# Designing a minibinder for a DUF3247 protein

The target is a DUF3247 domain-containing protein from Xanthomonadaceae.

Target sequence: MTQIAERVHTDQAQIALIESRIMELNDAVAVELSLSDGRKLKGVVTVRPSVQTFRDAEGREGINSLLRLDDLQNPGKTHHVWLDQVTGIFPLGSD

Starting binder sequence: SEEELRRVKRELRRITEAVFREFGLSEALAEKVFKNLWGLYKVHGPIPKKLLAKILRKILDEAGIRDDNVFRQIFAKLERGMSKYVRPS

Predicted complex (target, then binder):
Amino acid sequence: MTQIAERVHTDQAQIALIESRIMELNDAVAVELSLSDGRKLKGVVTVRPSVQTFRDAEGREGINSLLRLDDLQNPGKTHHVWLDQVTGIFPLGSD
Amino acid sequence: SEEELRRVKRELRRITEAVFREFGLSEALAEKVFKNLWGLYKVHGPIPKKLLAKILRKILDEAGIRDDNVFRQIFAKLERGMSKYVRPS
Repeated sequence: MTQIAERVHTDQAQIALIESRIMELNDAVAVELSLSDGRKLKGVVTVRPSVQTFRDAEGREGINSLLRLDDLQNPGKTHHVWLDQVTGIFPLGSD
Repeated sequence: SEEELRRVKRELRRITEAVFREFGLSEALAEKVFKNLWGLYKVHGPIPKKLLAKILRKILDEAGIRDDNVFRQIFAKLERGMSKYVRPS
């Protein structure tokens, strides 16, 4: 069974950026995420994301990572966010 | 008000540290839990019970503390001690 993503990456610099975002999330549980489309999401990271292989709509194979974020205001609501689209990670506990 | 938020911050820290000390857990681990709970309260007000549980579980798991009974005991004491700052999920 093939895992599908909107975008996949084979460039090592882009893969390294995704991995660095995973590292940032390892130390932060309650966060605000900034997304490439301008949205901001606040919530809790319950499962550490990992890089995985996906195929895009054109059949190209590459790397991405899907993050699960439990919404702050509605904890039963889960956001699934592609880490290649995360432009900022901000721990909520910082002043 | 600013005074209320400072009081809540001190209370969340005190309660978390006291509970973790009771279970022989480090101050560093308590600080990690406290910072995440304070982050939620600062932004949202009363912390949803489900998110308290998820934060606690994640942080304890990462520290190698995966015993369900230990988790339940810590969670119960945190919820009870900070009941003014937690809402039913």

All structures and outcomes here are computed rather than measured.

## Binder helix 2 and its surroundings

Q: In the starting template, binder Asn36 hydrogen-bonds to the backbone of target Val29 and Ala30, and His44 rests on target Leu72 and Gln73. What does N36I/H44M do?

A: This candidate is expected to be a weaker binder, with no reliable placement. Isoleucine's side chain cannot form hydrogen bonds, which may contribute.

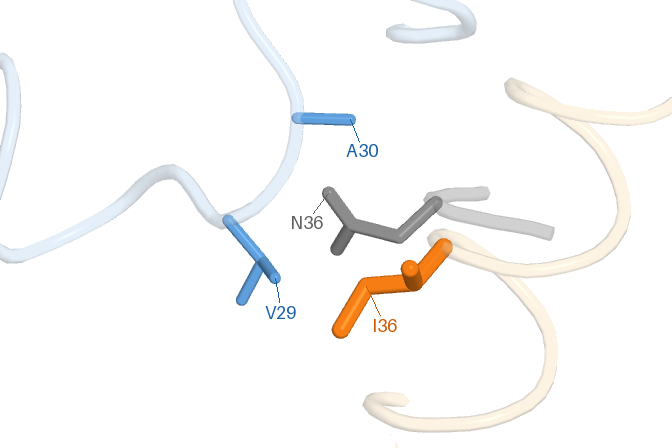
N36I beside target Val29 and Ala30, with the old side chain gray, the new one orange and target residues blue. Throughout, dashed lines are the polar contacts of just the one model drawn; the text goes by what most predictions agree on, which may be fewer bonds.

Q: Binder Gly39 grazes target Leu92 and Gly93. How does G39A fare?

A: It comes out behind in the prediction. Its binding geometry is uncertain, but space near the target's C-terminal loop may be limited.

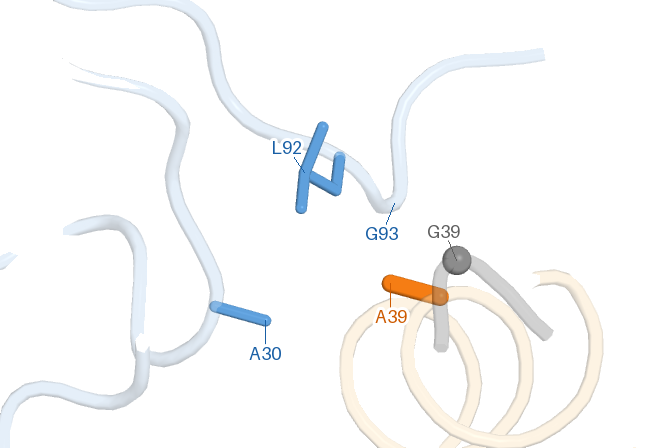
G39A near target Ala30, Leu92 and Gly93.

Q: Binder Leu40 contacts target Ala30 and Leu72, His44 meets target Leu72 and Gln73, and Pro48 touches target Pro75. What about L40F/H44W/P48W?

A: The combination is computed to be unfavorable. No convincing complex forms, perhaps because the larger rings crowd the interface.

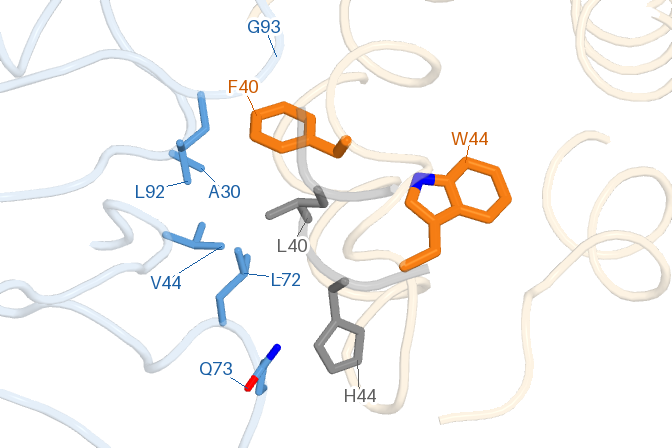
L40F/H44W near target Ala30, Leu72 and Gln73.

Q: Binder Lys9 pairs with target Asp95, Asn36 bonds to the target backbone at Val29 and Ala30, and Lys42 does so at Leu92 and Ser94. What follows from K9R/N36E/K42R?

A: It is predicted to be damaging, leaving the docking unresolved. Both arginines preserve charge, so a plausible cause is glutamate, which cannot donate hydrogen bonds as asparagine does.

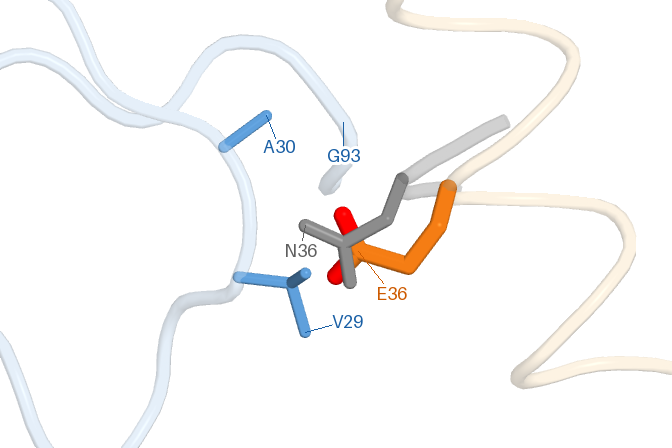
N36E near target Val29, Ala30 and Gly93.

## Across binder helices 2 and 3

Q: Binder Lys35 hardly reaches target Gly93, while Lys58 lies against target Val29, Val45 and Thr46. How does K35R/K58Y compare?

A: It comes out far ahead in the prediction and becomes the template. Arg35 bonds to target Gly93's backbone and forms a salt bridge with target Asp95. Tyr58 keeps the lysine's contacts, adds target Val47 and Arg48, and bonds to target Leu25's backbone. Binder Asn36 also gains a bond to target Asp27's backbone. Arginine's multiple donors and tyrosine's broad, hydroxyl-tipped ring probably suit these sites, though their contributions cannot be separated.

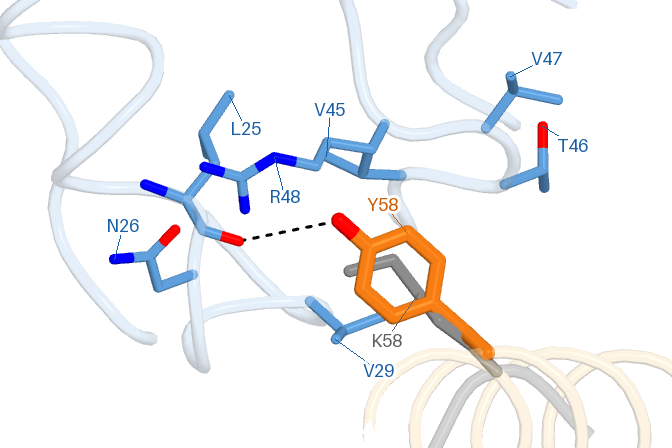
K58Y among target Leu25, Val29 and Val45 through Arg48.

Q: Binder Lys32 forms a salt bridge with target Asp27, and Gly39 skims target Leu92 and Gly93. What does K32R/G39L do?

A: A much weaker binder is expected, and its position is unclear. Since arginine retains the charge, crowding by Leu39 seems the likelier cause.

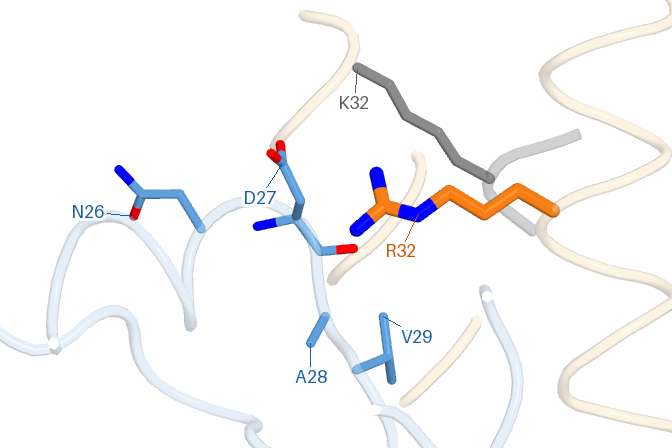
K32R beside target Asn26 through Val29.

Q: Binder Asn36 bonds to the backbone of target Asp27, Val29 and Ala30, and Leu40 contacts target Ala30, Val44 and Leu72. What about N36V/L40F?

A: The pair is computed to be highly unfavorable, with no dependable docking. Lost hydrogen bonds and added bulk could both matter.

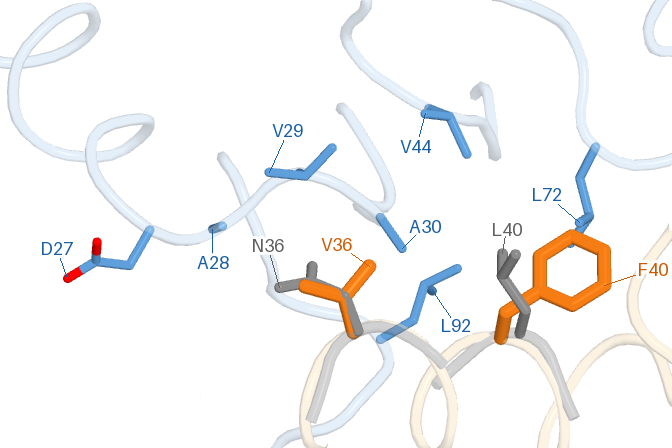
N36V/L40F laid onto the template's pose, near target Asp27, Val29, Ala30 and Leu72.

Q: With binder Leu40 in that same patch and Glu62 just brushing target Arg48, how does L40F/E62R fare?

A: It falls far behind in the prediction. Phe40 retains only target Leu72. Arg62 hydrogen-bonds to target Asn26 but puts positive charge beside target Arg48. Poor ring fit and repulsion are both plausible.

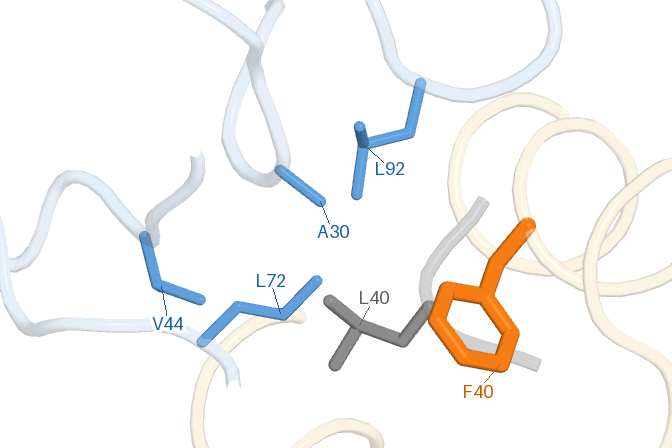
L40F among target Ala30, Val44 and Leu72.

Q: Binder Arg35 engages target Gly93 and Asp95, and Lys42 bonds to the backbone of target Leu92 and Ser94. What follows from R35K/K42N?

A: Binding is expected to weaken. Lys35 finds no lasting partner, and Asn42 bonds to target Gly93's backbone instead. Holding this loop may take the reach and donors of the replaced pair.

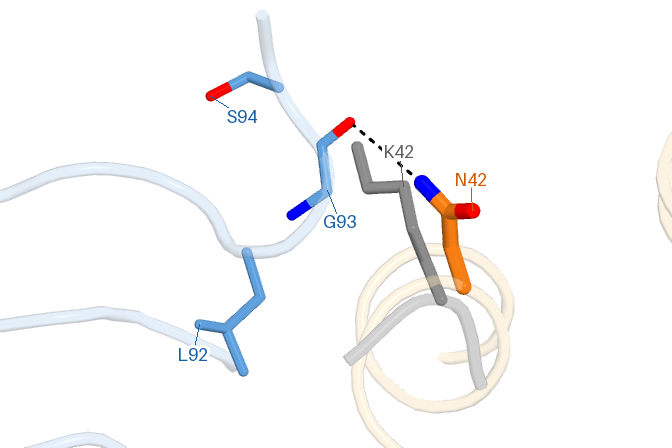
K42N beside target Leu92, Gly93 and Ser94.

Q: Binder Leu51 touches target Val44, Leu72 and Pro75, and Ile55 also meets target Val44. What does L51V/I55W do?

A: It is predicted to be severely damaging. Val51 keeps only target Pro75, while Trp55 stays on target Val44. Binder Lys32 and Asn36 lose bonds to target Asp27, suggesting that the redistributed bulk shifts the binder.

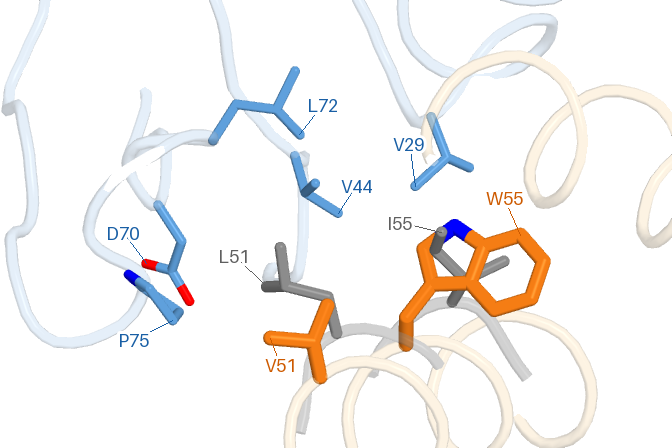
L51V/I55W near target Val44, Leu72 and Pro75.

Q: Binder Arg35 holds target Gly93 and Asp95, with Gly39 close to target Leu92 and Gly93. How does R35N/G39F compare?

A: The candidate comes out far behind in the prediction and cannot be placed reliably. Asparagine gives up the salt bridge, and phenylalanine may obstruct the loop.

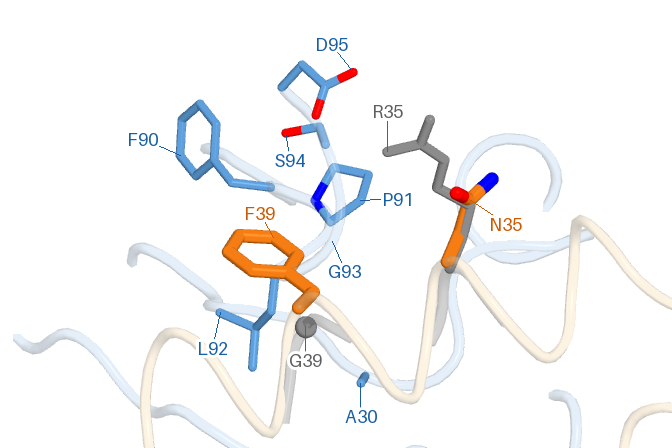
R35N/G39F laid onto the template's pose, beside target Phe90 through Asp95.

Q: Binder Glu62 has only glancing contact with target Arg48. What about E62N alone?

A: It is predicted to be tolerated, and the template stays. Asn62 merely brushes target Asn26 and Arg48, so this position probably contributes little.

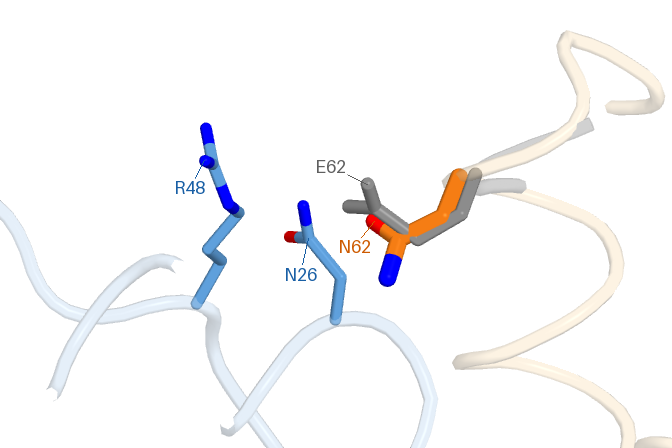
E62N near target Asn26 and Arg48.

Q: R35N/K42Y replaces the binder's links to target Gly93 and Asp95, and to target Leu92 and Ser94, respectively. What happens?

A: A weaker binder is expected. Asn35 makes no consistent contact, Tyr42 rests on target Gly93 without the lysine's bonds, and binder Lys9 loses its salt bridge to target Asp95. Packing apparently cannot replace this polar network.

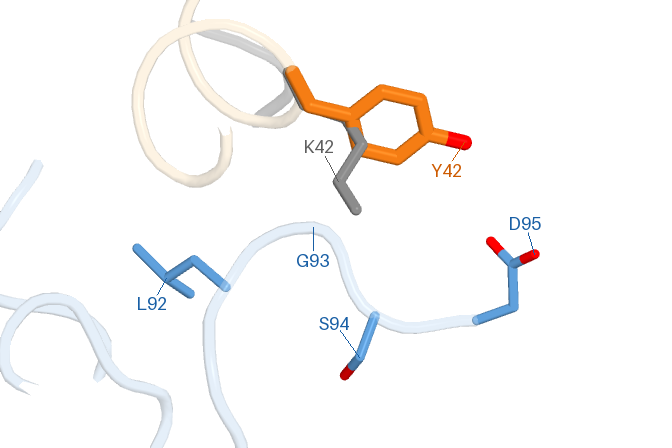
K42Y beside target Leu92 through Asp95.

## The hydrophobic patch and the interface rim

Q: Binder Leu51 sits against target Val44, Leu72 and Pro75. How does L51F fare?

A: The substitution is predicted to be advantageous and joins the template. Phe51 keeps target Val44 and Leu72 and trades target Pro75 for Asp70. Its broader ring probably covers the patch better, although binder Pro48 and Ile55 lose some packing.

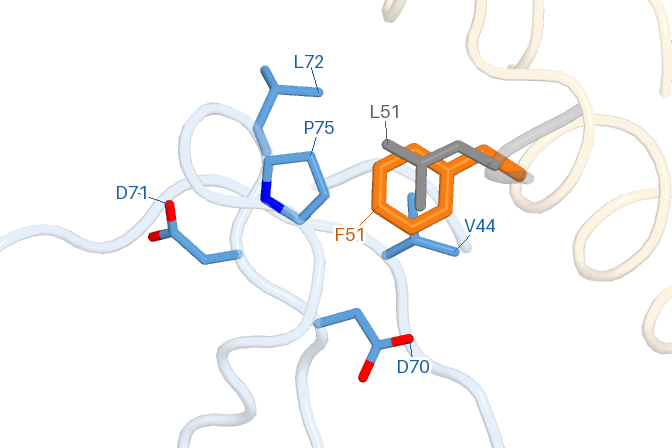
L51F among target Val44, Asp70, Leu72 and Pro75.

Q: Binder Gly39 skims target Leu92 and Gly93, Tyr58 contacts target Leu25, Val29 and Val45 through Arg48, and Glu62 now forms a salt bridge with target Arg48. What does G39A/Y58K/E62D do?

A: It is computed to be unfavorable. Ala39 fits against target Leu92, but binder Arg35 and Trp38 lose contacts with target Gly93. Lys58 keeps the tyrosine's partners except target Val45, and Asp62 preserves the salt bridge. A nudged loop or the missing ring could be responsible.

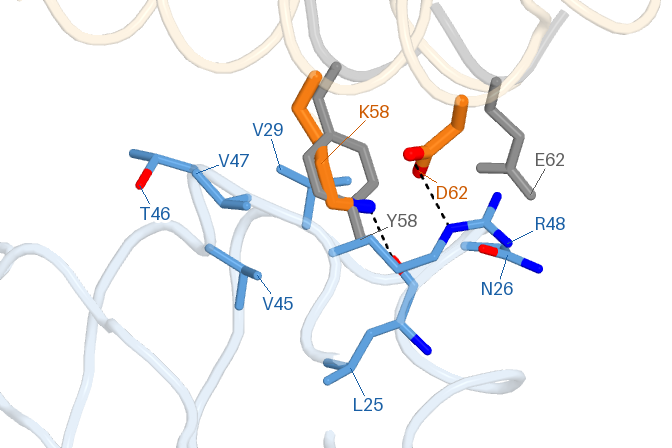
Y58K/E62D near target Leu25, Val29, Val45 and Arg48.

Q: With binder Glu62 paired to target Arg48, how does E62N compare on this template?

A: The prediction is about level, so Glu62 stays. Asn62 bonds to target Asn26's backbone, perhaps offsetting the lost salt bridge.

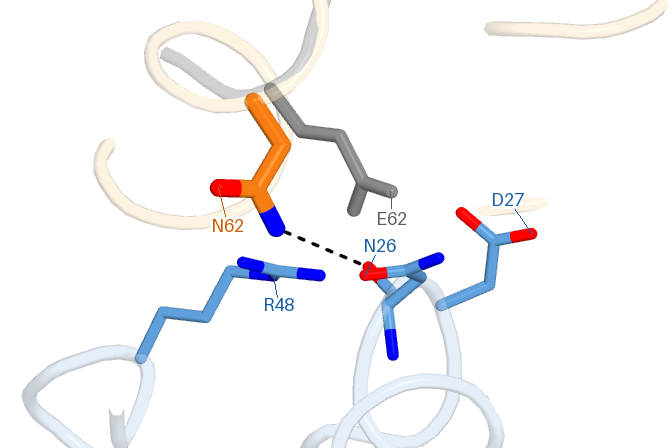
E62N near target Asn26, Asp27 and Arg48.

Q: Binder Lys42 bonds to target Leu92 and Ser94, Phe51 covers target Val44, Asp70 and Leu72, and Glu62 pairs with target Arg48. What about K42A/F51M/E62N?

A: This candidate comes out behind in the prediction. Ala42 and Asn62 scarcely reach the target, and Met51 loses target Asp70. As E62N alone is neutral, the other substitutions are the likelier causes.

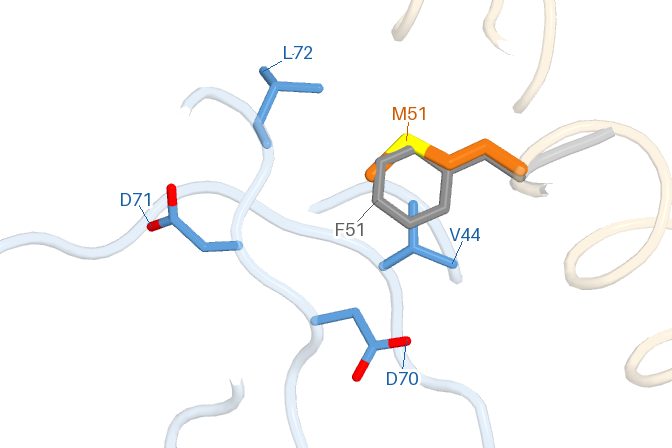
F51M among target Val44, Asp70 and Leu72.

Q: Binder Leu40 contacts target Ala30 and Val44, His44 touches target Leu72, and Glu62 pairs with target Arg48. What follows from L40I/H44L/E62N?

A: It is expected to be a stronger binder and becomes the template. Ile40 meets target Ala30 and Leu72, Leu44 meets target Leu72 and Gln73, and Asn62 bonds to target Asn26's backbone. Binder Lys9, Arg35 and Trp38 gain hydrogen bonds to target Asp95, while Phe51 leaves target Asp70 and Lys42 releases target Ser94. Better nonpolar fit around target Leu72 may explain the gain, but neither L40I nor H44L is tested alone.

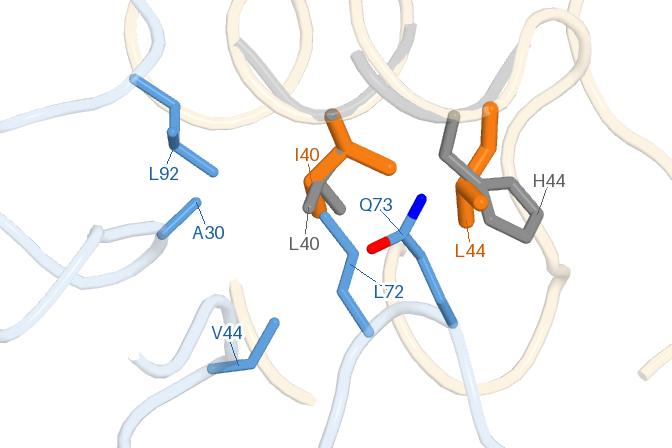
L40I/H44L near target Ala30, Val44, Leu72 and Gln73.

Q: Binder Asn62 bonds to target Asn26's backbone. What does N62E do?

A: The reversal is computed to be neutral, and Asn62 stays. Glu62 regains the salt bridge with target Arg48, apparently an even exchange.

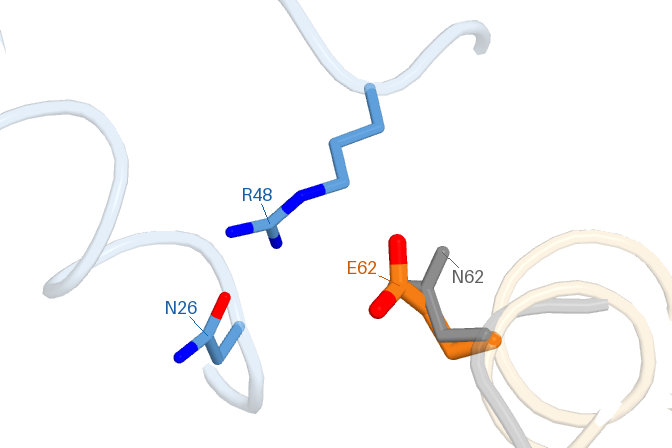
N62E near target Asn26 and Arg48.

## The whole interface

The best design carries K35R/L40I/H44L/L51F/K58Y/E62N. It comes out far ahead of the start in the prediction, with a confidently modelled interface.

Final binder sequence: SEEELRRVKRELRRITEAVFREFGLSEALAEKVFRNLWGIYKVLGPIPKKFLAKILRYILDNAGIRDDNVFRQIFAKLERGMSKYVRPS

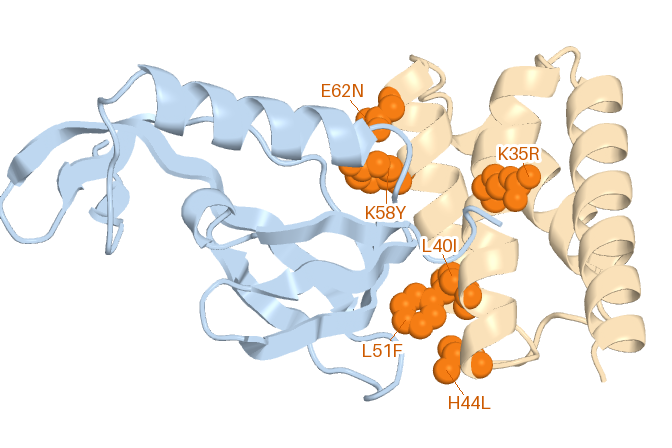
The final complex, with the target pale blue, the binder pale orange and side chains that differ from the start as orange spheres.

The predictions favor a closely fitted nonpolar center: binder Ile40, Val43, Leu44 and Phe51 around target Leu72, Ile55 and Ile59 on target Val29, and Tyr58 along target Val45 through Arg48. Around it, they favor hydrogen bonds to exposed target backbone from binder Arg35, Asn36 and Lys42. Binder Lys32, Lys42 and Lys54 complement target Asp27, Asp95 and Asp70, respectively, and binder position 62 accepts asparagine or glutamate.

They also favor keeping binder Gly39. Judging from combined substitutions, the binder changes to avoid are replacing Asn36, shortening Arg35, removing the charge of Lys42, and introducing phenylalanine at 40, valine at 51 with tryptophan at 55, or arginine at 62 beside target Arg48.